# Mutating an antibody against a phage virion protein

An aspartate in a surface loop stood at the center of this site, where side chains from both antibody chains converged. The target was a virion structural protein, possibly a single domain of it, from an unclassified member of the Caudoviricetes.

Target sequence: MAYEESLKSISIPTGADLSAAQYLFVRMTENGVVLSEAGGDCVGVVQNKPGQNAPANERVGIAATVTIGGVSKLRAGGVIAKGAKVSAMADGRGKAAAAGEAVQGIALIAATSADEIISVLLNPTATPIPAAP

Starting antibody Fv: VH: EVQLQESGPSLVKPSQTLSLTCSVTGDSSTNGFLSWIRKFPGNKLEYMGYILDESPLHYHPSLKSRISITRDTSKNQYYLQLNSVTTEDTATYYCASHDGDVWGAGTTVTVSS VL: DIVLTQSPATLSVTPGDSVSLSCRASQSVRDYLHWYQQKSHESPRLLIKYTTELLSGIPSRFSGSGSGTDFTLSINSVETEDFGMYFCQQSNTNPRTFGGGTKLEIK

Predicted starting complex, target first:
Amino acid sequence: MAYEESLKSISIPTGADLSAAQYLFVRMTENGVVLSEAGGDCVGVVQNKPGQNAPANERVGIAATVTIGGVSKLRAGGVIAKGAKVSAMADGRGKAAAAGEAVQGIALIAATSADEIISVLLNPTATPIPAAP
Amino acid sequence: EVQLQESGPSLVKPSQTLSLTCSVTGDSSTNGFLSWIRKFPGNKLEYMGYILDESPLHYHPSLKSRISITRDTSKNQYYLQLNSVTTEDTATYYCASHDGDVWGAGTTVTVSS
Amino acid sequence: DIVLTQSPATLSVTPGDSVSLSCRASQSVRDYLHWYQQKSHESPRLLIKYTTELLSGIPSRFSGSGSGTDFTLSINSVETEDFGMYFCQQSNTNPRTFGGGTKLEIK
């Protein structure tokens, strides 16, 4: 049986100015998505430039396009070997995961230096929030 | 090779706005990522914030109400603006690449009447 | 904010001695701990990133170790050009923070 994996993206309100956050990891907060925490769980990777055409004071609470599964571009924070497990940095860049860090995906191409854009196979993490008992 | 240089006034009066420029020169850019750090008398370093492209991604919480970090891509320059300064803002101000491998020479700013 | 406490505040040594500088974090910073050197009238110079990664051009007598909350910068056989201030810095949690520094001085 053939199986096809499609790129999965969702629209989520921003919790901060993410207009320059294209290809950075974000996490969910009660007020919308913000940049990741180091080694923490992420909801996904920002694909657009949310609010780039809006005044700076109107860039919160607007739609960010966030890839939550499949292959995404990602800004690297340093050297990442092809096939390495990837974790998030506090500035939203990805790095080779260290022990104790949440793995967000697997690098499909290597990064040879910081700020290169690579391809990452994101772990499917879109588990529905459990219903209240 | 990237080189960074800060410029601006060396003396600012209390309640005024401190404005500094970081000029980027050399063979490569900072990839749009730049940080501002200051060193107080007594060797205390404070990370003030950082910008990616035209978007400041983080400001130190104690400065958030009075700091602005901006970029002019056409001039390859970054700017720090600190409003309502006091004598406690007397420091040497540095711009640096976001990962800290390149620093400017620093510029000393004294806030005094 | 994550507080980084460096000890000792001052370390007086003779060239040729081997030394260790300590940095303790108020909570885990994982391996997001970096070391800087700053000599008088100079800008900070990054020596080690991510606890153990020596930057290109930094002498191999420098090394870093530790994890979580306890970190060490080691200098094997101190040379005269090594005297100055040493700062640790964390990038695990915003705001990024620096330690108070250790002054390495000639005995």

Every structure here, and every gain, loss or tie, was a computational estimate rather than a measurement. Residues are numbered sequentially along each chain, not by an antibody scheme, and antibody residues are labeled heavy or light.

At the start, that aspartate, target Asp91, formed a hydrogen bond with heavy His98 and a salt bridge with light Arg96, while heavy Phe33 and Tyr50 lay against it. Nearby, target Arg93 paired with heavy Asp99. A script chose the mutations, building each candidate from the running best.

## Light R30K and light Y50L

Light R30K with light Y50L was strongly disfavored by the calculation. Light Arg30, in CDR-L1, had hydrogen-bonded to the backbone of target Ala38, while light Tyr50, in CDR-L2, had only grazed target Gly77 and Met89. The candidate could not be placed reliably, so neither mutation could be singled out.

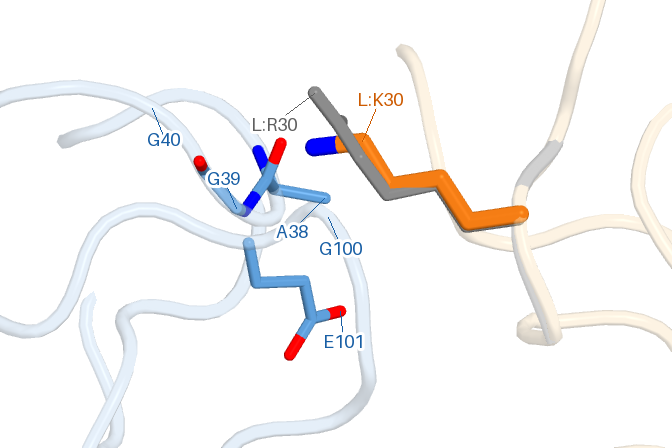
Light R30K overlaid on the earlier pose near target Ala38 and Glu101, with the old side chain gray, the new one orange and target residues blue. Here and below, any dashes link polar atoms that lie close in one sampled model; the text goes by what most predictions agree on, which may be fewer bonds.

## Heavy L52F and light Y50F

The calculation also strongly disfavored heavy L52F with light Y50F. Heavy Leu52, in CDR-H2, had rested against target Ala20 and Arg75. A bulkier ring there, or the loss of the light Tyr50 hydroxyl, may have hurt, but no dependable pose emerged to show which.

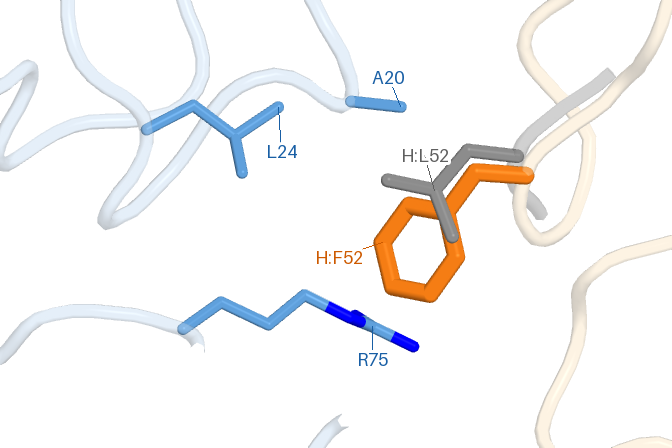
Heavy L52F superimposed on the earlier pose beside target Ala20, Leu24 and Arg75.

## Heavy Y50R and light D31N

Pairing heavy Y50R with light D31N was disfavored by a wide margin. Heavy Tyr50 had lain against target Asp91, and light Asp31 had sat near the similarly negative target Glu101. Both changes looked sensible by charge, yet the complex became uncertain, suggesting that charge matching alone was a poor guide.

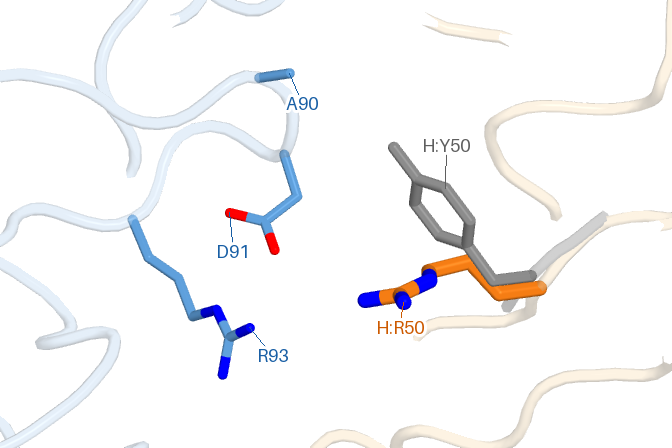
Heavy Y50R laid onto the earlier pose, with target Ala90, Asp91 and Arg93.

## Heavy L57I and light N92F

Heavy L57I with light N92F made essentially no difference to the calculation. Isoleucine kept leucine's hydrophobic contact with target Leu35, and the new CDR-L3 phenylalanine settled against target Ala38. Elsewhere, gains and losses may have canceled: light Arg30, for example, traded its backbone partner from target Ala38 to Gly100.

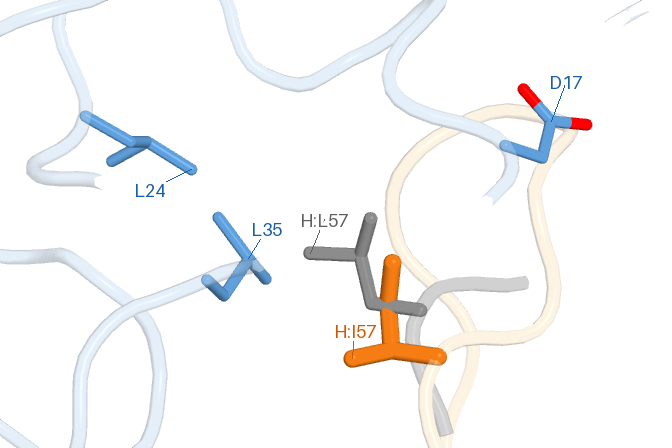
Heavy L57I beside target Asp17, Leu24 and Leu35.

## Light L54S and light N92A

Light L54S with light N92A was likewise neutral. Light position 54 had no lasting target contact in either form, and alanine at light 92 skimmed target Ala38 and Ala90 just as asparagine had.

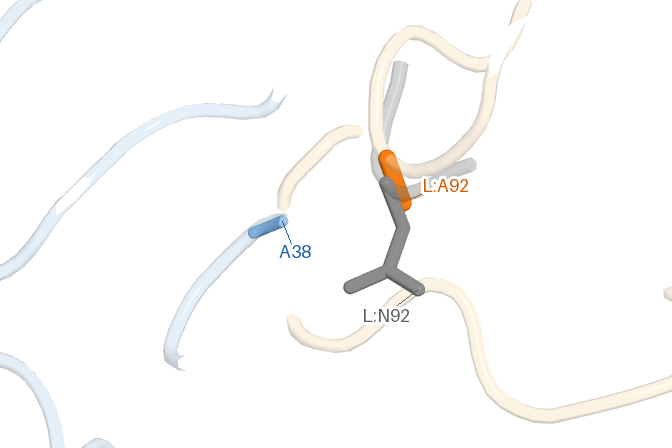
Light N92A next to target Ala38.

## Light R30Y and light N92Y

The calculation neither favored nor disfavored light R30Y with light N92Y. Light Tyr30 lay along target Ala99, Gly100 and Glu101, giving up arginine's hydrogen bond to the target Ala38 backbone. Light Tyr92 bonded to that backbone instead, perhaps compensating.

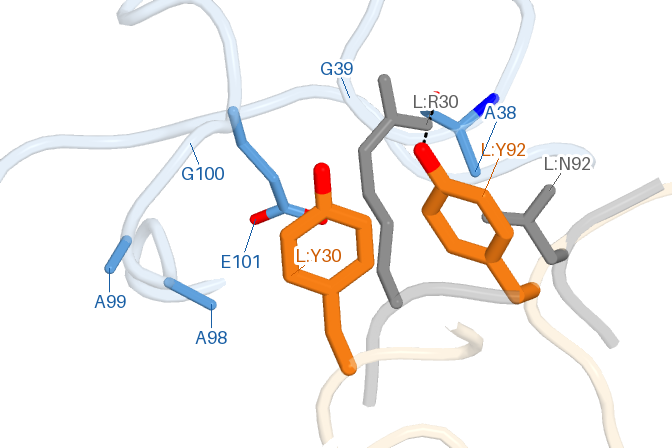
Light R30Y and N92Y with target Ala38, Ala99, Gly100 and Glu101.

## Heavy N31P and light Y32S

Heavy N31P with light Y32S came out about even, leaving the starting design as the running best. Proline lost the CDR-H1 contact with target Asp115. Serine lost tyrosine's packing against target Ala38, Met89 and Lys95 and its hydrogen bond to Glu101. The contacts did not explain why this cost so little.

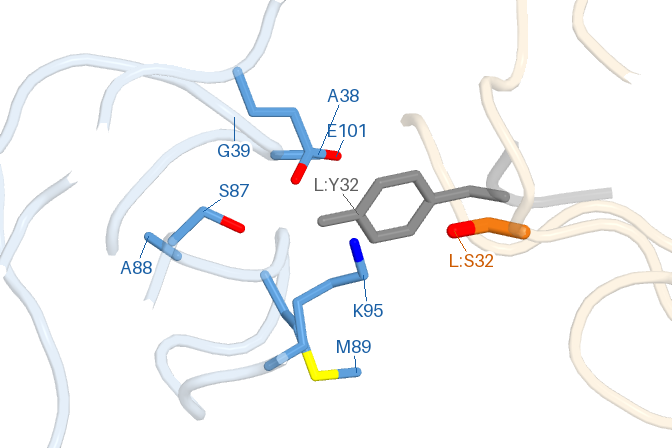
Light Y32S among target Ala38, Met89, Lys95 and Glu101.

## Light R30K and light N92A

Light R30K with light N92A was favored by the calculation and became the running best. Lysine kept the hydrogen bond to the target Ala38 backbone but shed arginine's packing against Gly39 and Glu101. Alanine remained peripheral, and heavy Ser55 lost its bond to target Asp17, so the contacts offered no clear reason for the gain. Lysine's acceptability here did cast suspicion on light Y50L in the first candidate.

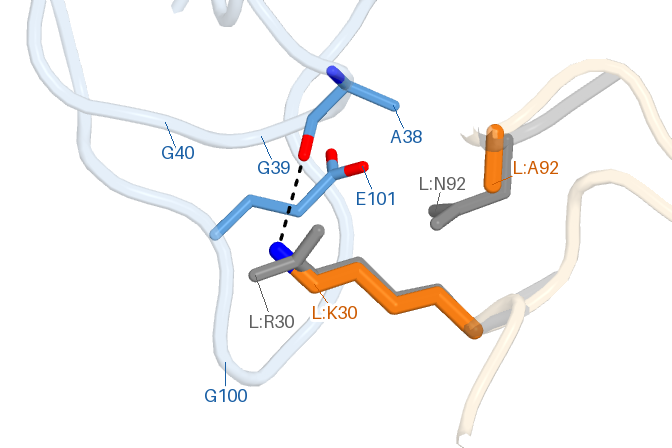
Light R30K and N92A near target Ala38, Gly39 and Glu101.

## Heavy L52V and light T93Y

Adding heavy L52V and light T93Y left the estimate about level, and neither was kept. The shorter valine drew back from target Ala20 and Arg75, while light position 93 still only brushed target Ala90. Target Arg75 gained a contact with heavy Phe33 and a salt bridge with heavy Asp53, possibly offsetting the loss.

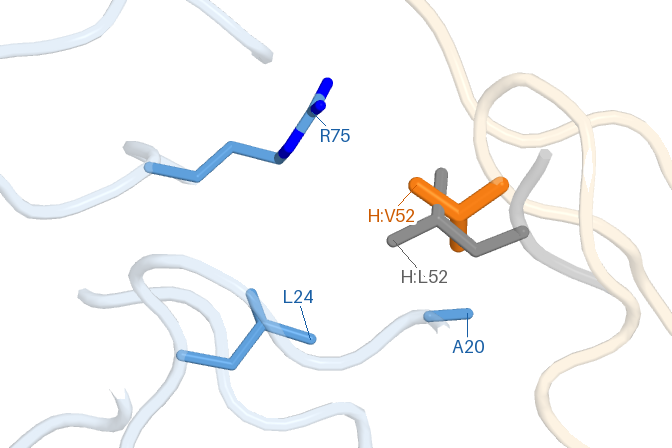
Heavy L52V facing target Ala20, Leu24 and Arg75.

## Heavy S55M and light Y50F

Heavy S55M with light Y50F was sharply disfavored. In the running best, heavy Ser55 hydrogen-bonded to target Ser19 and sat against Ala20, where a long methionine might not fit. With no trustworthy pose, that effect could not be separated from losing the light Tyr50 hydroxyl.

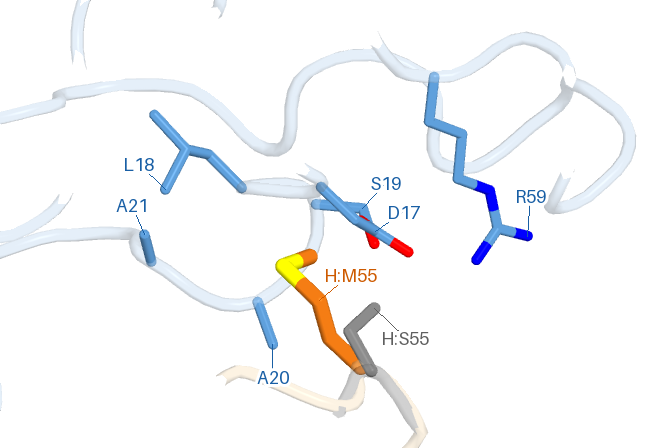
Heavy S55M overlaid on the earlier pose by target Asp17, Ser19, Ala20 and Arg59.

## Heavy Y50N and light Y50F

The calculation strongly disfavored heavy Y50N with light Y50F. Asparagine removed the ring beside target Asp91, and the new contacts could not be established. Every candidate altering either chain's Tyr50 had fared badly, although neither position was ever changed alone.

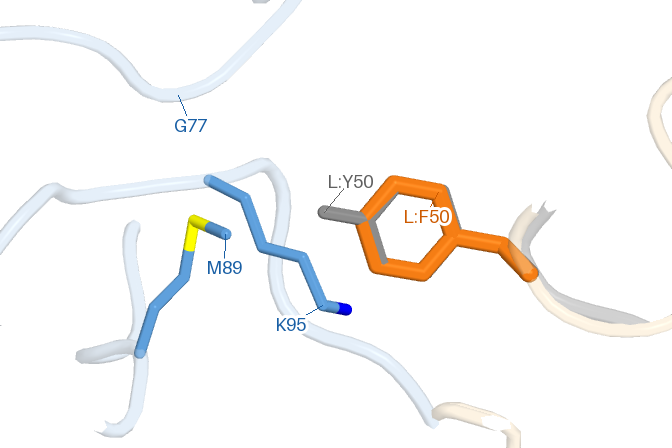
Light Y50F superimposed on the earlier pose near target Gly77, Met89 and Lys95.

## Heavy H98Q and light Y32N

Heavy H98Q with light Y32N was also strongly disfavored. Heavy His98, in CDR-H3, had hydrogen-bonded to target Asp91, and light Tyr32 to target Glu101 and the Ala88 backbone. No reliable arrangement replaced these. Since a small polar residue had been tolerated at light 32 earlier, losing histidine was a plausible but unproven cause.

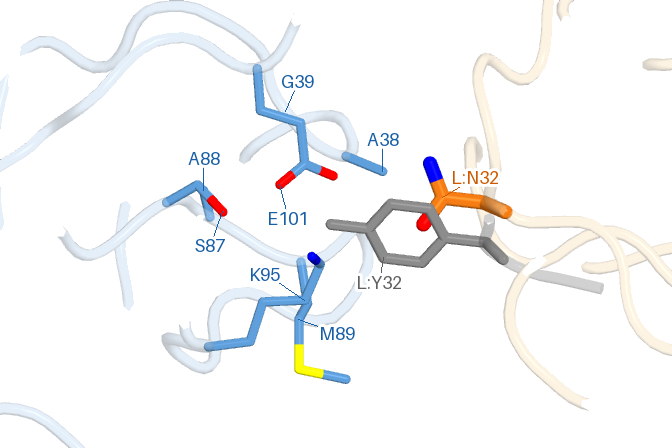
Light Y32N with target Ala38, Ala88, Lys95 and Glu101.

## Heavy N31K and heavy S55A

The calculation favored heavy N31K with heavy S55A, and both joined the running best. Lysine made no persistent contact where asparagine had touched target Asp115. Alanine gave up the hydrogen bond to target Ser19 and only skirted its surroundings. Extra positive charge may have suited this aspartate-bearing surface, but direct contacts did not account for the improvement.

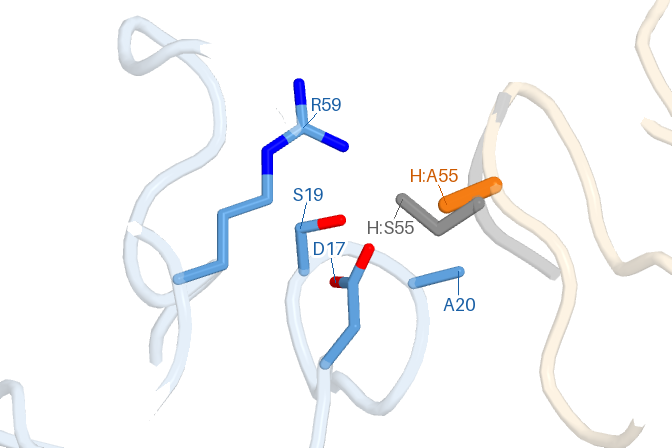
Heavy S55A near target Asp17, Ser19, Ala20 and Arg59.

## Heavy F33L and light Y32W

Heavy F33L with light Y32W was disfavored. Leucine, in CDR-H1, still reached target Arg93 but lost phenylalanine's contact with Asp91. Tryptophan preserved tyrosine's packing and hydrogen bond to target Glu101, and added contact with Met89. Thinner coverage of target Asp91 may have outweighed that addition.

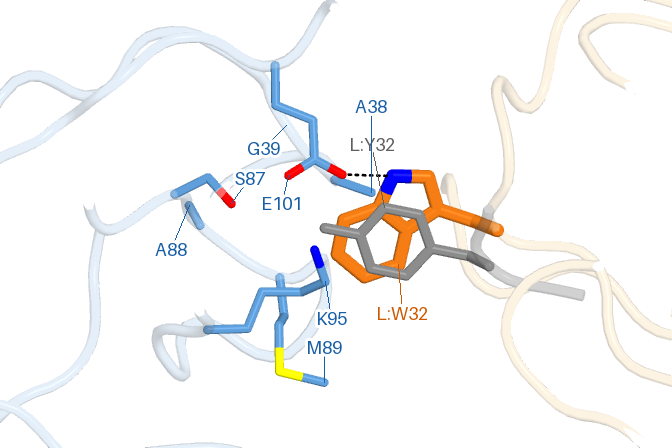
Light Y32W among target Ala38, Met89, Lys95 and Glu101.

## Heavy F33L and light Y32V

Combining heavy F33L with light Y32V was strongly disfavored, and no credible pose resulted. This candidate differed from the previous one only at light 32. At least alongside heavy Leu33, a large aromatic able to hydrogen-bond to target Glu101 seemed to serve better than a short, nonpolar valine.

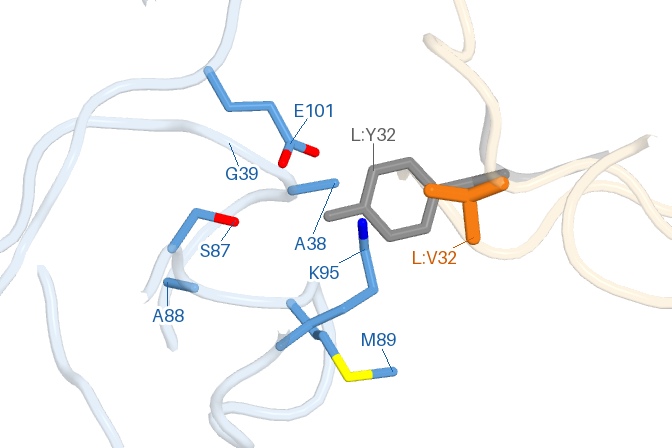
Light Y32V laid onto the earlier pose beside target Ala38, Lys95 and Glu101.

## Heavy K31Q and light D31Q

The calculation disfavored heavy K31Q with light D31Q. Heavy Gln31 just brushed target Arg75, while light Gln31 replaced a like-charge encounter with target Glu101 by a hydrogen bond. These apparently helpful contacts did not explain the decline, though losing lysine's charge might have contributed.

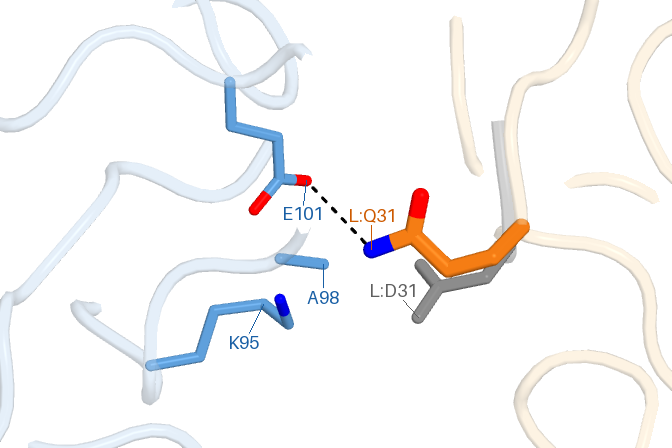
Light D31Q near target Lys95, Ala98 and Glu101.

## Heavy A55G and light R96Y

Heavy A55G with light R96Y was favored by the calculation, and both were kept. Glycine only grazed target Ala20. Light Arg96, in CDR-L3, had formed a salt bridge with target Asp91 but also sat near the positive Arg93, whereas tyrosine made just glancing contact with Ala90 and Asp91. Relief from repulsion may have repaid the lost bridge, though glycine's flexibility could also have helped.

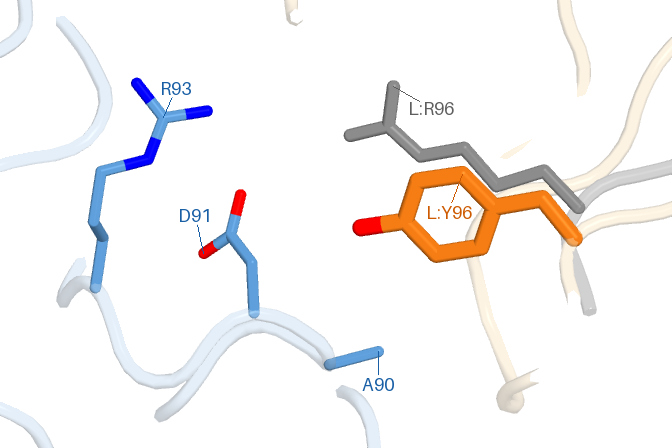
Light R96Y beside target Ala90, Asp91 and Arg93.

## The resulting design

That candidate was the overall best, strongly favored over the start and with a confidently predicted interface. It carried heavy N31K and S55G, plus light R30K, N92A and R96Y.

Final sequence: VH: EVQLQESGPSLVKPSQTLSLTCSVTGDSSTKGFLSWIRKFPGNKLEYMGYILDEGPLHYHPSLKSRISITRDTSKNQYYLQLNSVTTEDTATYYCASHDGDVWGAGTTVTVSS VL: DIVLTQSPATLSVTPGDSVSLSCRASQSVKDYLHWYQQKSHESPRLLIKYTTELLSGIPSRFSGSGSGTDFTLSINSVETEDFGMYFCQQSATNPYTFGGGTKLEIK

In its model, heavy Lys31 touched target Asp115 and heavy Asp53 formed a salt bridge with target Arg75. Light Ala92 bonded backbone to backbone with target Ala38, and light Asn94 hydrogen-bonded to the backbone of target Ala90.

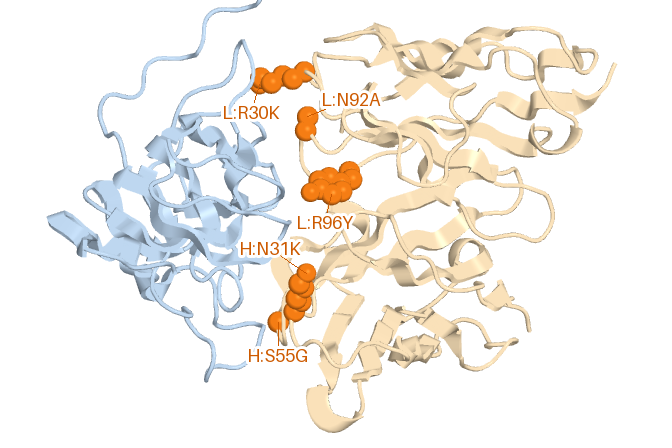
The final complex, with the target pale blue, the binder pale orange and side chains that differ from the start as orange spheres.

## What this target wanted

The predictions favored keeping target Asp91 surrounded by the rings of heavy Phe33 and Tyr50 and hydrogen-bonded to heavy His98, with acidic heavy Asp99 meeting target Arg93. On one flank, they accepted aliphatic residues at heavy 52 and 57, facing target Arg75 and Leu35. On the other, they favored designs with lysine at light 30, bonding to the target Ala38 backbone, and a hydrogen-bonding aromatic at light 32 by target Glu101, although serine was tolerated there once.

The favored pairs also brought lysine to heavy 31, small residues to heavy 55 and light 92, and neutral tyrosine to light 96, none tested alone. The predictions argued against pairs that replaced either Tyr50, heavy Phe33 or heavy His98, and against assuming that an extra hydrogen bond or an opposite charge would improve computed binding.